Editing a minibinder against a DUF4920 domain-containing protein from Bacteroidota

Target sequence: MQINPNQKPIHKVKPLLHKIFYGEKISSDHAFPVEELKSKMGEKDELECKVSGVVDAVCQKKGCWMELKNEKGENLRVTFKDYEFFVPLDCKGKTAIVDGIAKVEVTSIQDLKEYAKDDGQSQEEINAIKEPLEELVFEAKGVILQ

Starting binder sequence: QVFTFRELYRLFRRLSPFQLRRFFRRESRRLDNPEARRRFNNALDYVLDLKESGKARSRIFRRAIRSFAKLMEKLRRKFGRRRRRQ

A model of the two together, with the target as the first chain:
Amino acid sequence: MQINPNQKPIHKVKPLLHKIFYGEKISSDHAFPVEELKSKMGEKDELECKVSGVVDAVCQKKGCWMELKNEKGENLRVTFKDYEFFVPLDCKGKTAIVDGIAKVEVTSIQDLKEYAKDDGQSQEEINAIKEPLEELVFEAKGVILQ
Amino acid sequence: QVFTFRELYRLFRRLSPFQLRRFFRRESRRLDNPEARRRFNNALDYVLDLKESGKARSRIFRRAIRSFAKLMEKLRRKFGRRRRRQ
């Protein structure tokens, strides 16, 4: 019997390192990469889903937000439902699975102008606001870190 | 007392973190539930973290304040002090 030189090691099993759960306990089933979120949203303004990605940033004060790296666009900002739980300050680089709601928030031109006025921006800056702002965000009820 | 997003945004922009903690400590005591007070203070700390890190004019800061406002309304509706209980 001869060893196949192309055979991968039979013990390529992730160690008995456990997934760490934050918030509600969730499964990893049916999670999709953050790069697919915008297409999965389509024209919807909310989508219940699970998203996977690498933590690229985390709040260094209390872990109250994190960002998942998105190779196709802006990082996904993740906050936690009702601020009931946070993530560790040192979770950058870990793989996260977040379960919750992706949302498109729209800020109207009128509201943007009011915010700009409140910020002390000039009338010229305010008048330059011609389009509403749409932001894609994620509110997680549960997080797995690996 | 109901705070609009615009009122909260102005408060968070204009007051120091110390003044904000004092003001909202009073507001958190109006919640008749320890876990509600903890969540209220967690949300407050998030907004203050953004302010202290120089992000007080950012989209992230405005979003954090909007989320804080929604949470505050939810907690006050659910756990707002109505009667003293023994």
């Amino acid at each position: 019997m001869q060893i196949n030189p192309n055979q991968k090691p039979i013990h390529k099993v992730k160690p008995l390192l456990h997934k760490i759960f934050y918030g509600e306990k969730i499964s990893s089933d049916h999670a999709f990469p953050v790069e697919e979120l915008k297409s999965k949203m389509g024209e919807k303004d909310e989508l219940e889903c699970k998203v996977s990605g690498v933590v690229d940033a985390v709040c260094q004060k209390k872990g109250c937000w994190m960002e998942l790296k998105n190779e196709k666009g802006e990082n996904l900002r993740v906050t936690f439902k009702d601020y009931e739980f946070f993530v560790p300050l040192d979770c950058k680089g870990k793989t996260a699975i977040v379960d919750g709601i992706a949302k498109v928030e729209v800020t109207s031109i009128q509201d943007l102008k009011e915010y700009a006025k409140d910020d002390g921006q000039s009338q010229e800056e305010i008048n330059a606001i011609k389009e509403p702002l749409e932001e894609l965000v994620f509110e997680a009820k549960g997080v797995i870190l690996q | 007392q109901v705070f609009t997003f615009r009122e909260l945004y102005r408060l968070f922009r204009r007051l120091s973190p110390f003044q904000l903690r004092r003001f909202f400590r009073r507001e958190s005591r109006r919640l008749d539930n320890p876990e509600a007070r903890r969540r209220f203070n967690n949300a407050l700390d998030y907004v203050l973290d953004l302010k202290e890190s120089g992000k007080a004019r950012s989209r992230i800061f405005r979003r954090a304040i909007r989320s804080f406002a929604k949470l505050m309304e939810k907690l006050r509706r659910k756990f707002g002090r109505r009667r003293r209980r023994q």

Every structure and every verdict on binding here came from a computed prediction, not from a measurement.

Variant 1. The binder edits F5R, R13I, D49N and E52N were made together, and their predicted effect on binding was negative. The first two lay in helix 1, and the others removed negative charges from helix 3. Neither the starting design nor this variant could be placed reliably on the target, so no contacts explained the decline. The starting design remained the template, the best design so far and the base for the next edit.

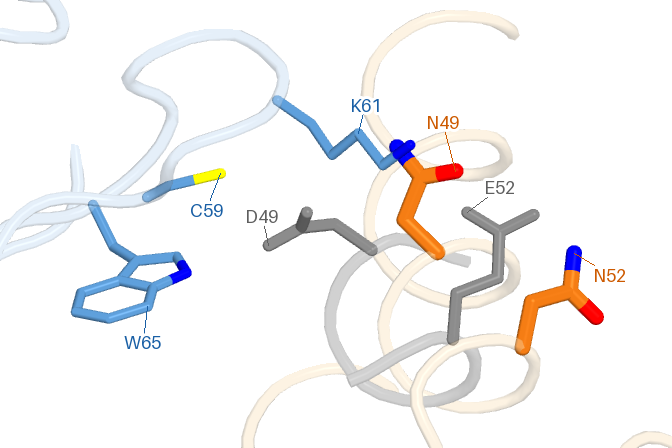
Binder edits D49N and E52N with target C59, K61 and W65; old side chains are gray, new ones orange and target residues blue. Throughout, dashed lines are the polar contacts of just the one model drawn; the description keeps to bonds found in a majority of the models.

Variant 2. It seemed that I60V, placed in helix 4 of the template, was inconsequential for predicted binding. Valine kept the branched, hydrophobic character of isoleucine with one carbon fewer. The binding pose stayed uncertain, and I60 was retained.

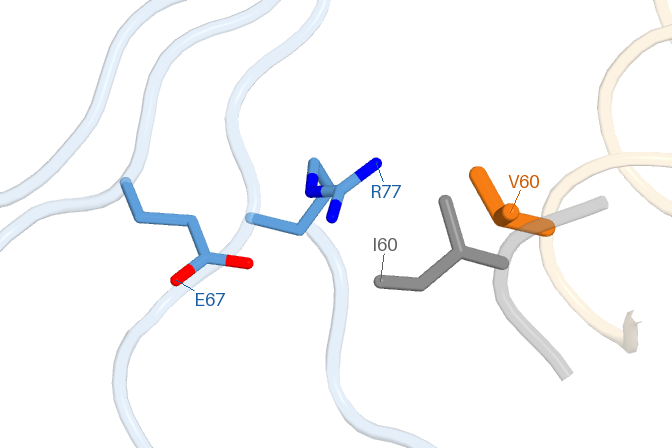
Binder edit I60V with target E67 and R77.

Variant 3. Scoring D49H suggested poorer binding to the target. A short acidic side chain in helix 3 became a larger, mostly neutral ring. Without a dependable pose, the loss could not be traced to any contact, and the template stood.

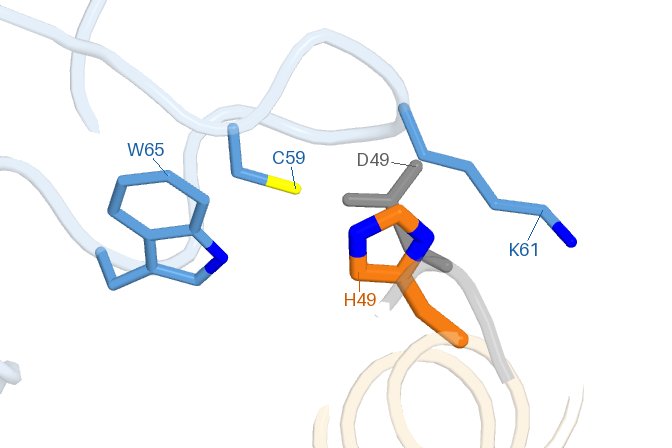
Binder edit D49H with target C59, K61 and W65.

Variant 4. The predicted effect of L71F, in helix 4, was strongly positive. The binder now had a well-defined pose, with F71 resting against D82 and Y83 in a target loop. A flat aromatic ring offers a broader, more rigid surface than leucine, which probably suited the neighboring tyrosine and helped anchor the helix. Because the edit was made alone, the gain could be credited to it. This variant became the template.

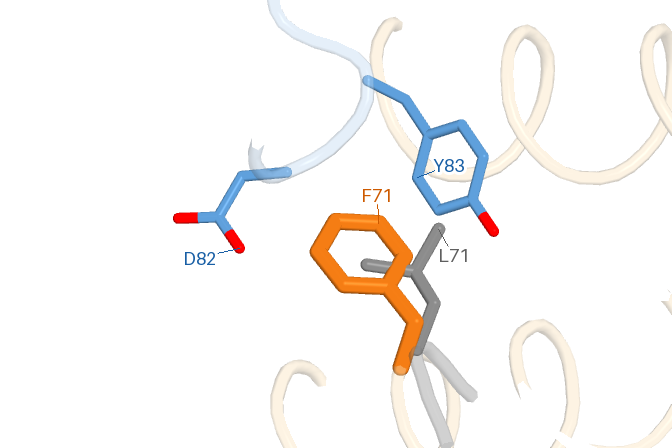
Binder edit L71F with target D82 and Y83.

Variant 5. It seemed that S53E, in helix 3, was unfavorable to predicted binding. Neither side chain made a lasting contact with the target, but the binder's D49 lost its hydrogen bond to target W65. Positions 49 and 53 lay about a helical turn apart, so repulsion between the two acids may have disturbed that bond. The edit was dropped.

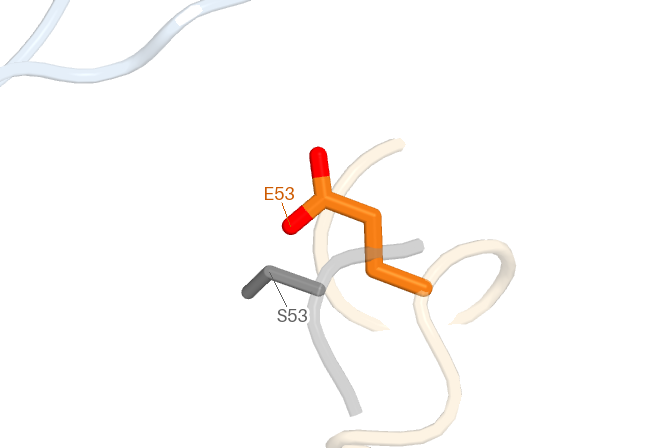
Binder edit S53E, with no target residue close enough to be drawn.

Variant 6. Scoring R6H, R38N, D49Y and K74N together suggested much poorer binding, and the pose became uncertain again. In the template, binder R6 in helix 1 had formed salt bridges with target E114 and D118, and K74 in helix 4 had paired with target D82. In helix 3, R38 had hydrogen-bonded to the backbone of target E84, while D49 had touched target C59 and C64 and bonded to W65. Removing positive charges that faced acidic patches and adding bulk at position 49 could each have hurt. None of the edits was kept.

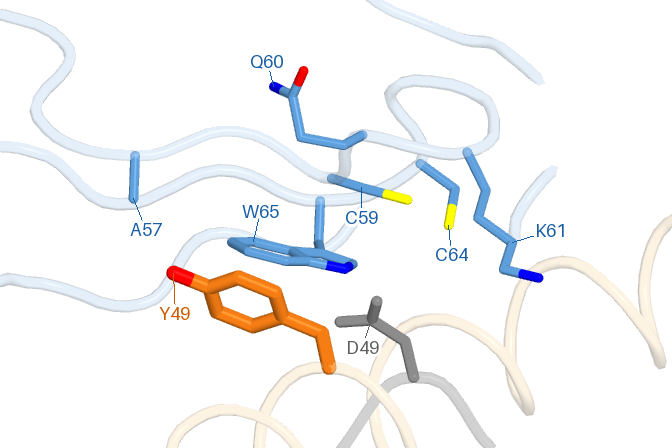
Binder edit D49Y with target A57, C59, Q60, K61, C64 and W65.

Variant 7. R39L and D49A, both in helix 3, had a strongly positive predicted effect. Binder L39 still lay against target E84, though without the arginine's salt bridge. A49 gave up the aspartate's contacts with target C59, C64 and W65 and sat against target K61 instead. Elsewhere, binder N42 gained contact with target Y83, while binder R59 and R63 lost their packing against target E135 and V137, respectively. A small, uncharged residue at 49 may have let the helix settle more comfortably, and both new side chains favor helical structure, but neither edit was tested alone. The lesson was that polar contacts could be lost while the prediction improved. Both edits entered the template.

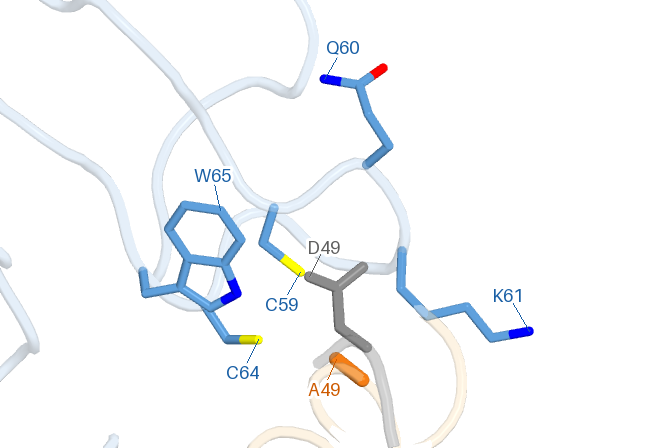
Binder edit D49A with target C59, Q60, K61, C64 and W65.

Variant 8. It seemed that R6I, L39I, R62K and F68M were together very unfavorable to predicted binding. Binder I6 still touched target E114 but could not form the arginine's salt bridge. The other replacements kept their partners on the target: I39 met E84, K62 lay against Y115 and paired with D119, and M68 only grazed Y83, as F68 had. Binder S67 gained a hydrogen bond to target Y83, but binder K74 lost its salt bridge with target D82. The broken charge pairs were plausible causes, though the blame could not be divided among the edits. The template was unchanged.

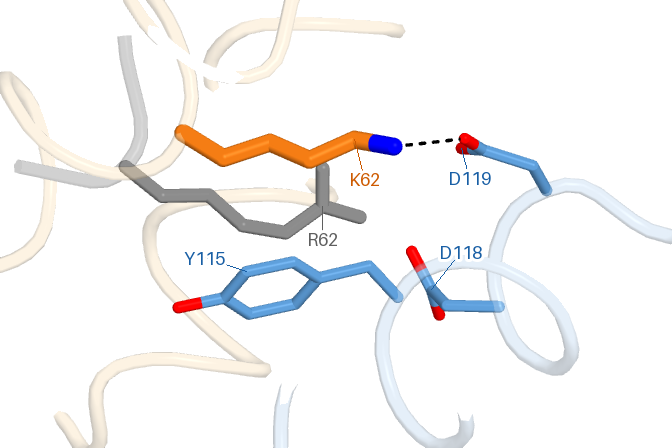
Binder edit R62K with target Y115, D118 and D119.

Variant 9. Scoring L39F, R57Y, R59A and F68Q suggested much poorer binding, with no reliable pose left. Binder R57, in the loop before helix 4, had touched target D119, and R59 had lain along target L133 while forming a salt bridge with E135. Binder L39 had met target E84, and F68 had brushed Y83. Losing arginines beside acidic target residues may have mattered, as may putting a polar glutamine in place of a hydrophobic ring. All four edits were discarded.

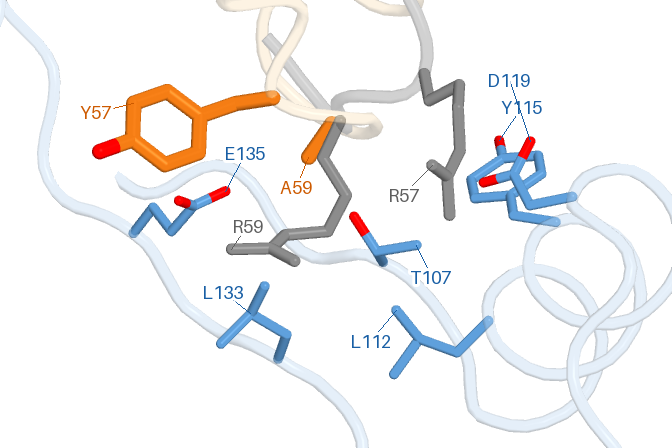
Binder edits R59A and R57Y, with the variant laid onto the earlier design's pose, and target T107, L112, Y115, D119, L133 and E135.

Variant 10. S53E was tried again, and its predicted effect in this template was roughly neutral. Binder S53 had made no lasting contact, whereas E53 touched target W65 and hydrogen-bonded to it. With alanine now at 49, there was no neighboring aspartate to repel and no bond from it to lose, which could explain the difference from variant 5. Even so, the new bond brought no clear gain, and S53 stayed.

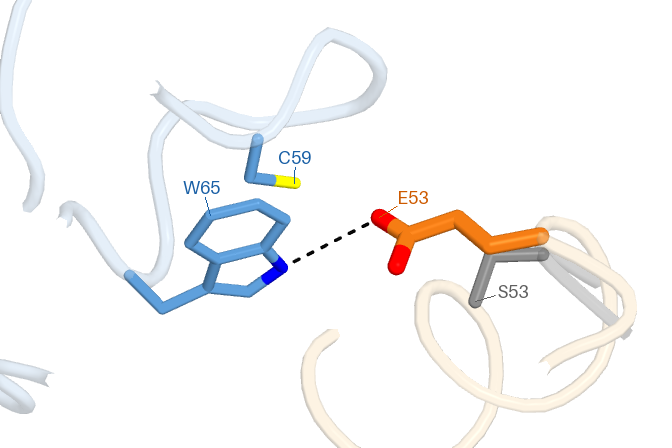
Binder edit S53E with target C59 and W65.

Variant 11. It seemed that A49T, when placed in the template, was unfavorable to predicted binding. Binder A49 had touched only target K61, while threonine also reached C59, K62 and C64. The extra contact did not pay off, perhaps because a branched side chain crowded this target loop or suited the helix less well than alanine. That reading agreed with the earlier setback from the larger histidine. A49 was retained.

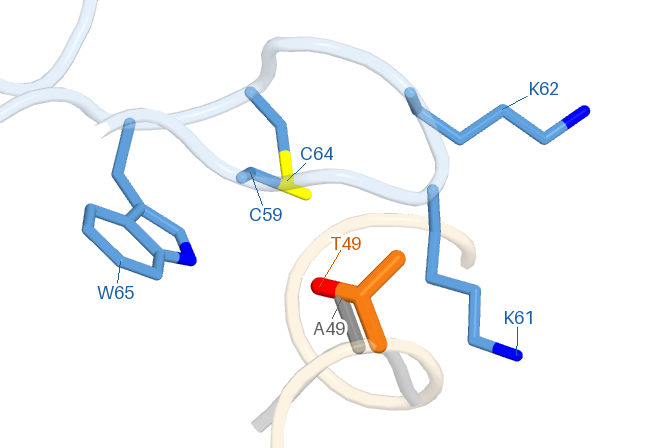
Binder edit A49T with target C59, K61, K62, C64 and W65.

Variant 12. Scoring R10D, E35K, R63H and S67D together suggested better binding to the target. In helix 3, binder E35 had lacked a stable partner, and K35 formed a salt bridge with target E84. In helix 4, H63 gave up the arginine's salt bridges with target E105 and E135, but stayed against E105 and hydrogen-bonded to T107. Binder S67 had skimmed target Y83, whereas D67 sat near the like charge of target E105, a possible liability. Position 10 made no lasting contact before or after. The new bonds may have outweighed the costs, but no edit was isolated. All four passed into the template.

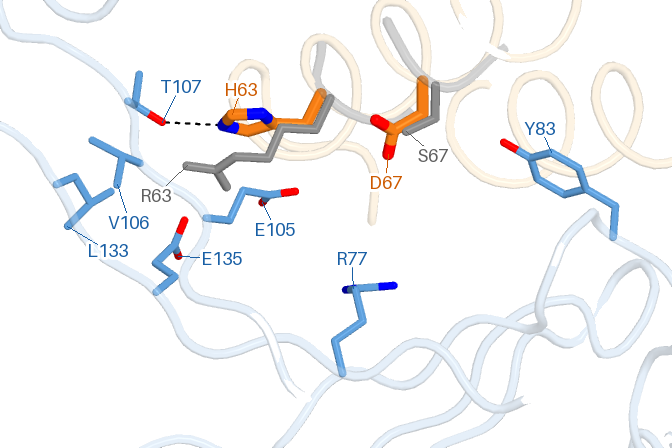
Binder edits R63H and S67D with target R77, Y83, E105, V106, T107, L133 and E135.

Variant 13. The predicted effect of A43V and Y46F, both in helix 3, was strongly negative. Their partners did not change: binder V43 still met target Y83, and F46 still touched target C64, W65, T79 and Y83. Elsewhere, binder L50 gained contact with target W65 and H63 bonded to target E105. However, binder K35 and R66 lost their salt bridges with target E84 and D111, and F71 moved off target D82. Extra bulk at 43 or the missing hydroxyl at 46 may have shifted the binder enough to break these more distant contacts. Neither edit was kept.

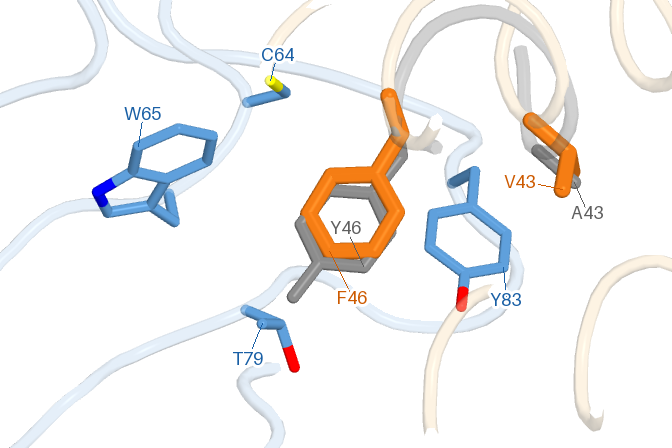
Binder edits Y46F and A43V with target C64, W65, T79 and Y83.

Variant 14. It seemed that F5N, R38Y, I60Y and R62P were jointly unfavorable to predicted binding. Binder P62 still touched target Y115 but lost the arginine's salt bridges with D118 and D119, and a proline was also likely to distort helix 4. Binder Y60 kept contact with target R77 and added V137, Y38 lost a slight contact with target E84, and position 5 remained unengaged. Binder Y9, R13 and E52 found new partners in target Y115, D118 and K61, respectively, while binder N42, R59 and R66 lost their hold on target Y83, L133 and D111. The proline was the likeliest culprit, although it was not tested alone. The template stood.

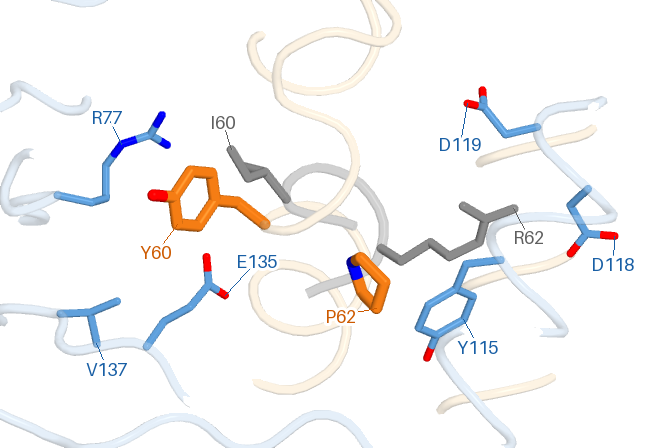
Binder edits R62P and I60Y with target R77, Y115, D118, D119, E135 and V137.

Variant 15. Scoring R82G suggested essentially unchanged binding to the target. This binder position lay in the arginine-rich tail and made no lasting target contact with either residue, so its charge apparently contributed little. The edit was not carried forward.

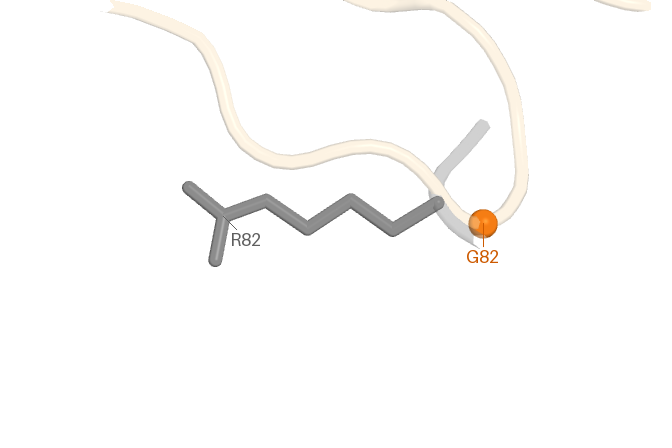
Binder edit R82G, with no target residue close enough to be drawn.

Variant 16. L50F, I60E, F71L and K74H had a strongly negative predicted effect. Binder L71 lost the ring's contact with target D82 and only grazed Y83, and H74 did not keep the lysine's salt bridge with D82. Binder E60 made less contact with target R77 than isoleucine had, despite its opposite charge. Binder F50 pressed against target R77, where L50 had lightly touched W65 and R77. Binder H63 gained a hydrogen bond to target E105, while N42 lost its packing against target Y83. Reversing the edit of variant 4 probably contributed, but the others could have shared the blame. None was kept.

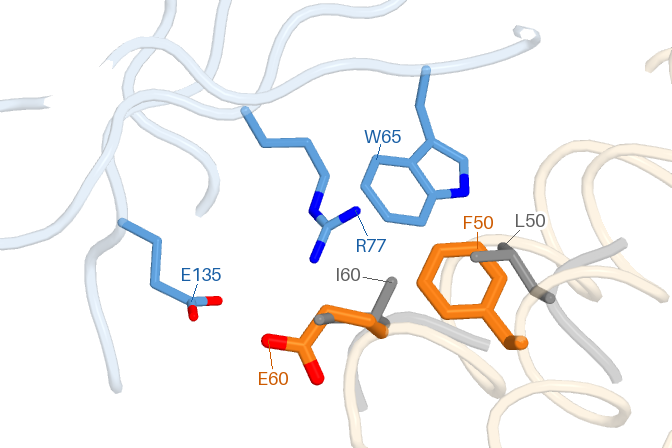
Binder edits I60E and L50F with target W65, R77 and E135.

The best design overall was variant 12, which carried R10D, E35K, R39L, D49A, R63H, S67D and L71F. It had a confidently modelled interface and was predicted to bind far better than the starting design.

Final binder sequence: QVFTFRELYDLFRRLSPFQLRRFFRRESRRLDNPKARRLFNNALDYVLALKESGKARSRIFRHAIRDFAKFMEKLRRKFGRRRRRQ

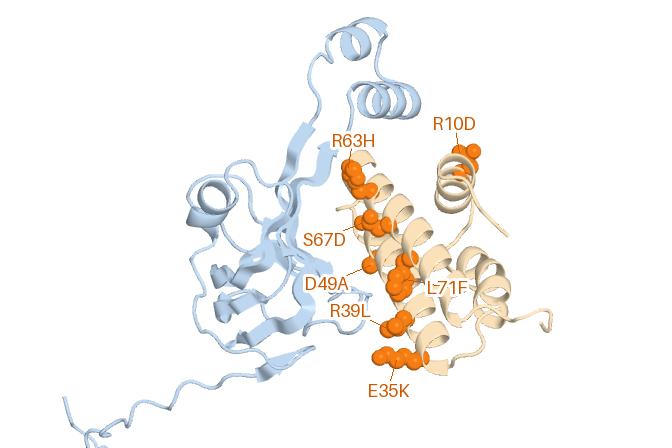
The whole final complex, with the target pale blue, the binder pale orange and the side chains that differ from the start as orange spheres.

The predictions favored a binder whose helices 3 and 4 gathered around target Y83. The clearest preference was for an aromatic ring at binder position 71, against target D82 and Y83. Binder N42, A43 and Y46 also met Y83, with N42 bonding to its backbone and Y46 extending to target C64, W65 and T79. The small alanine at 43 and the tyrosine at 46 appeared best kept as a pair. Position 49 favored a small, uncharged side chain beside target K61, and hydrophobic L39 and I60 lay against target E84 and R77.

Around this center, the models favored positive binder side chains facing target acids: R6 with E114 and D118, K35 with E84, R59 with E135, R62 with D118 and D119, R66 with D111, and K74 with D82. Binder D45 supplied the reverse pairing with target K62, and H63 bonded to target T107. Support for the individual pairs was indirect, since none was edited alone, and binder D67 may merely have been tolerated beside target E105. The predictions argued against bulk or branching at 49, acids at both 49 and 53, stripping several of these positive charges at once and, less certainly, proline within helix 4.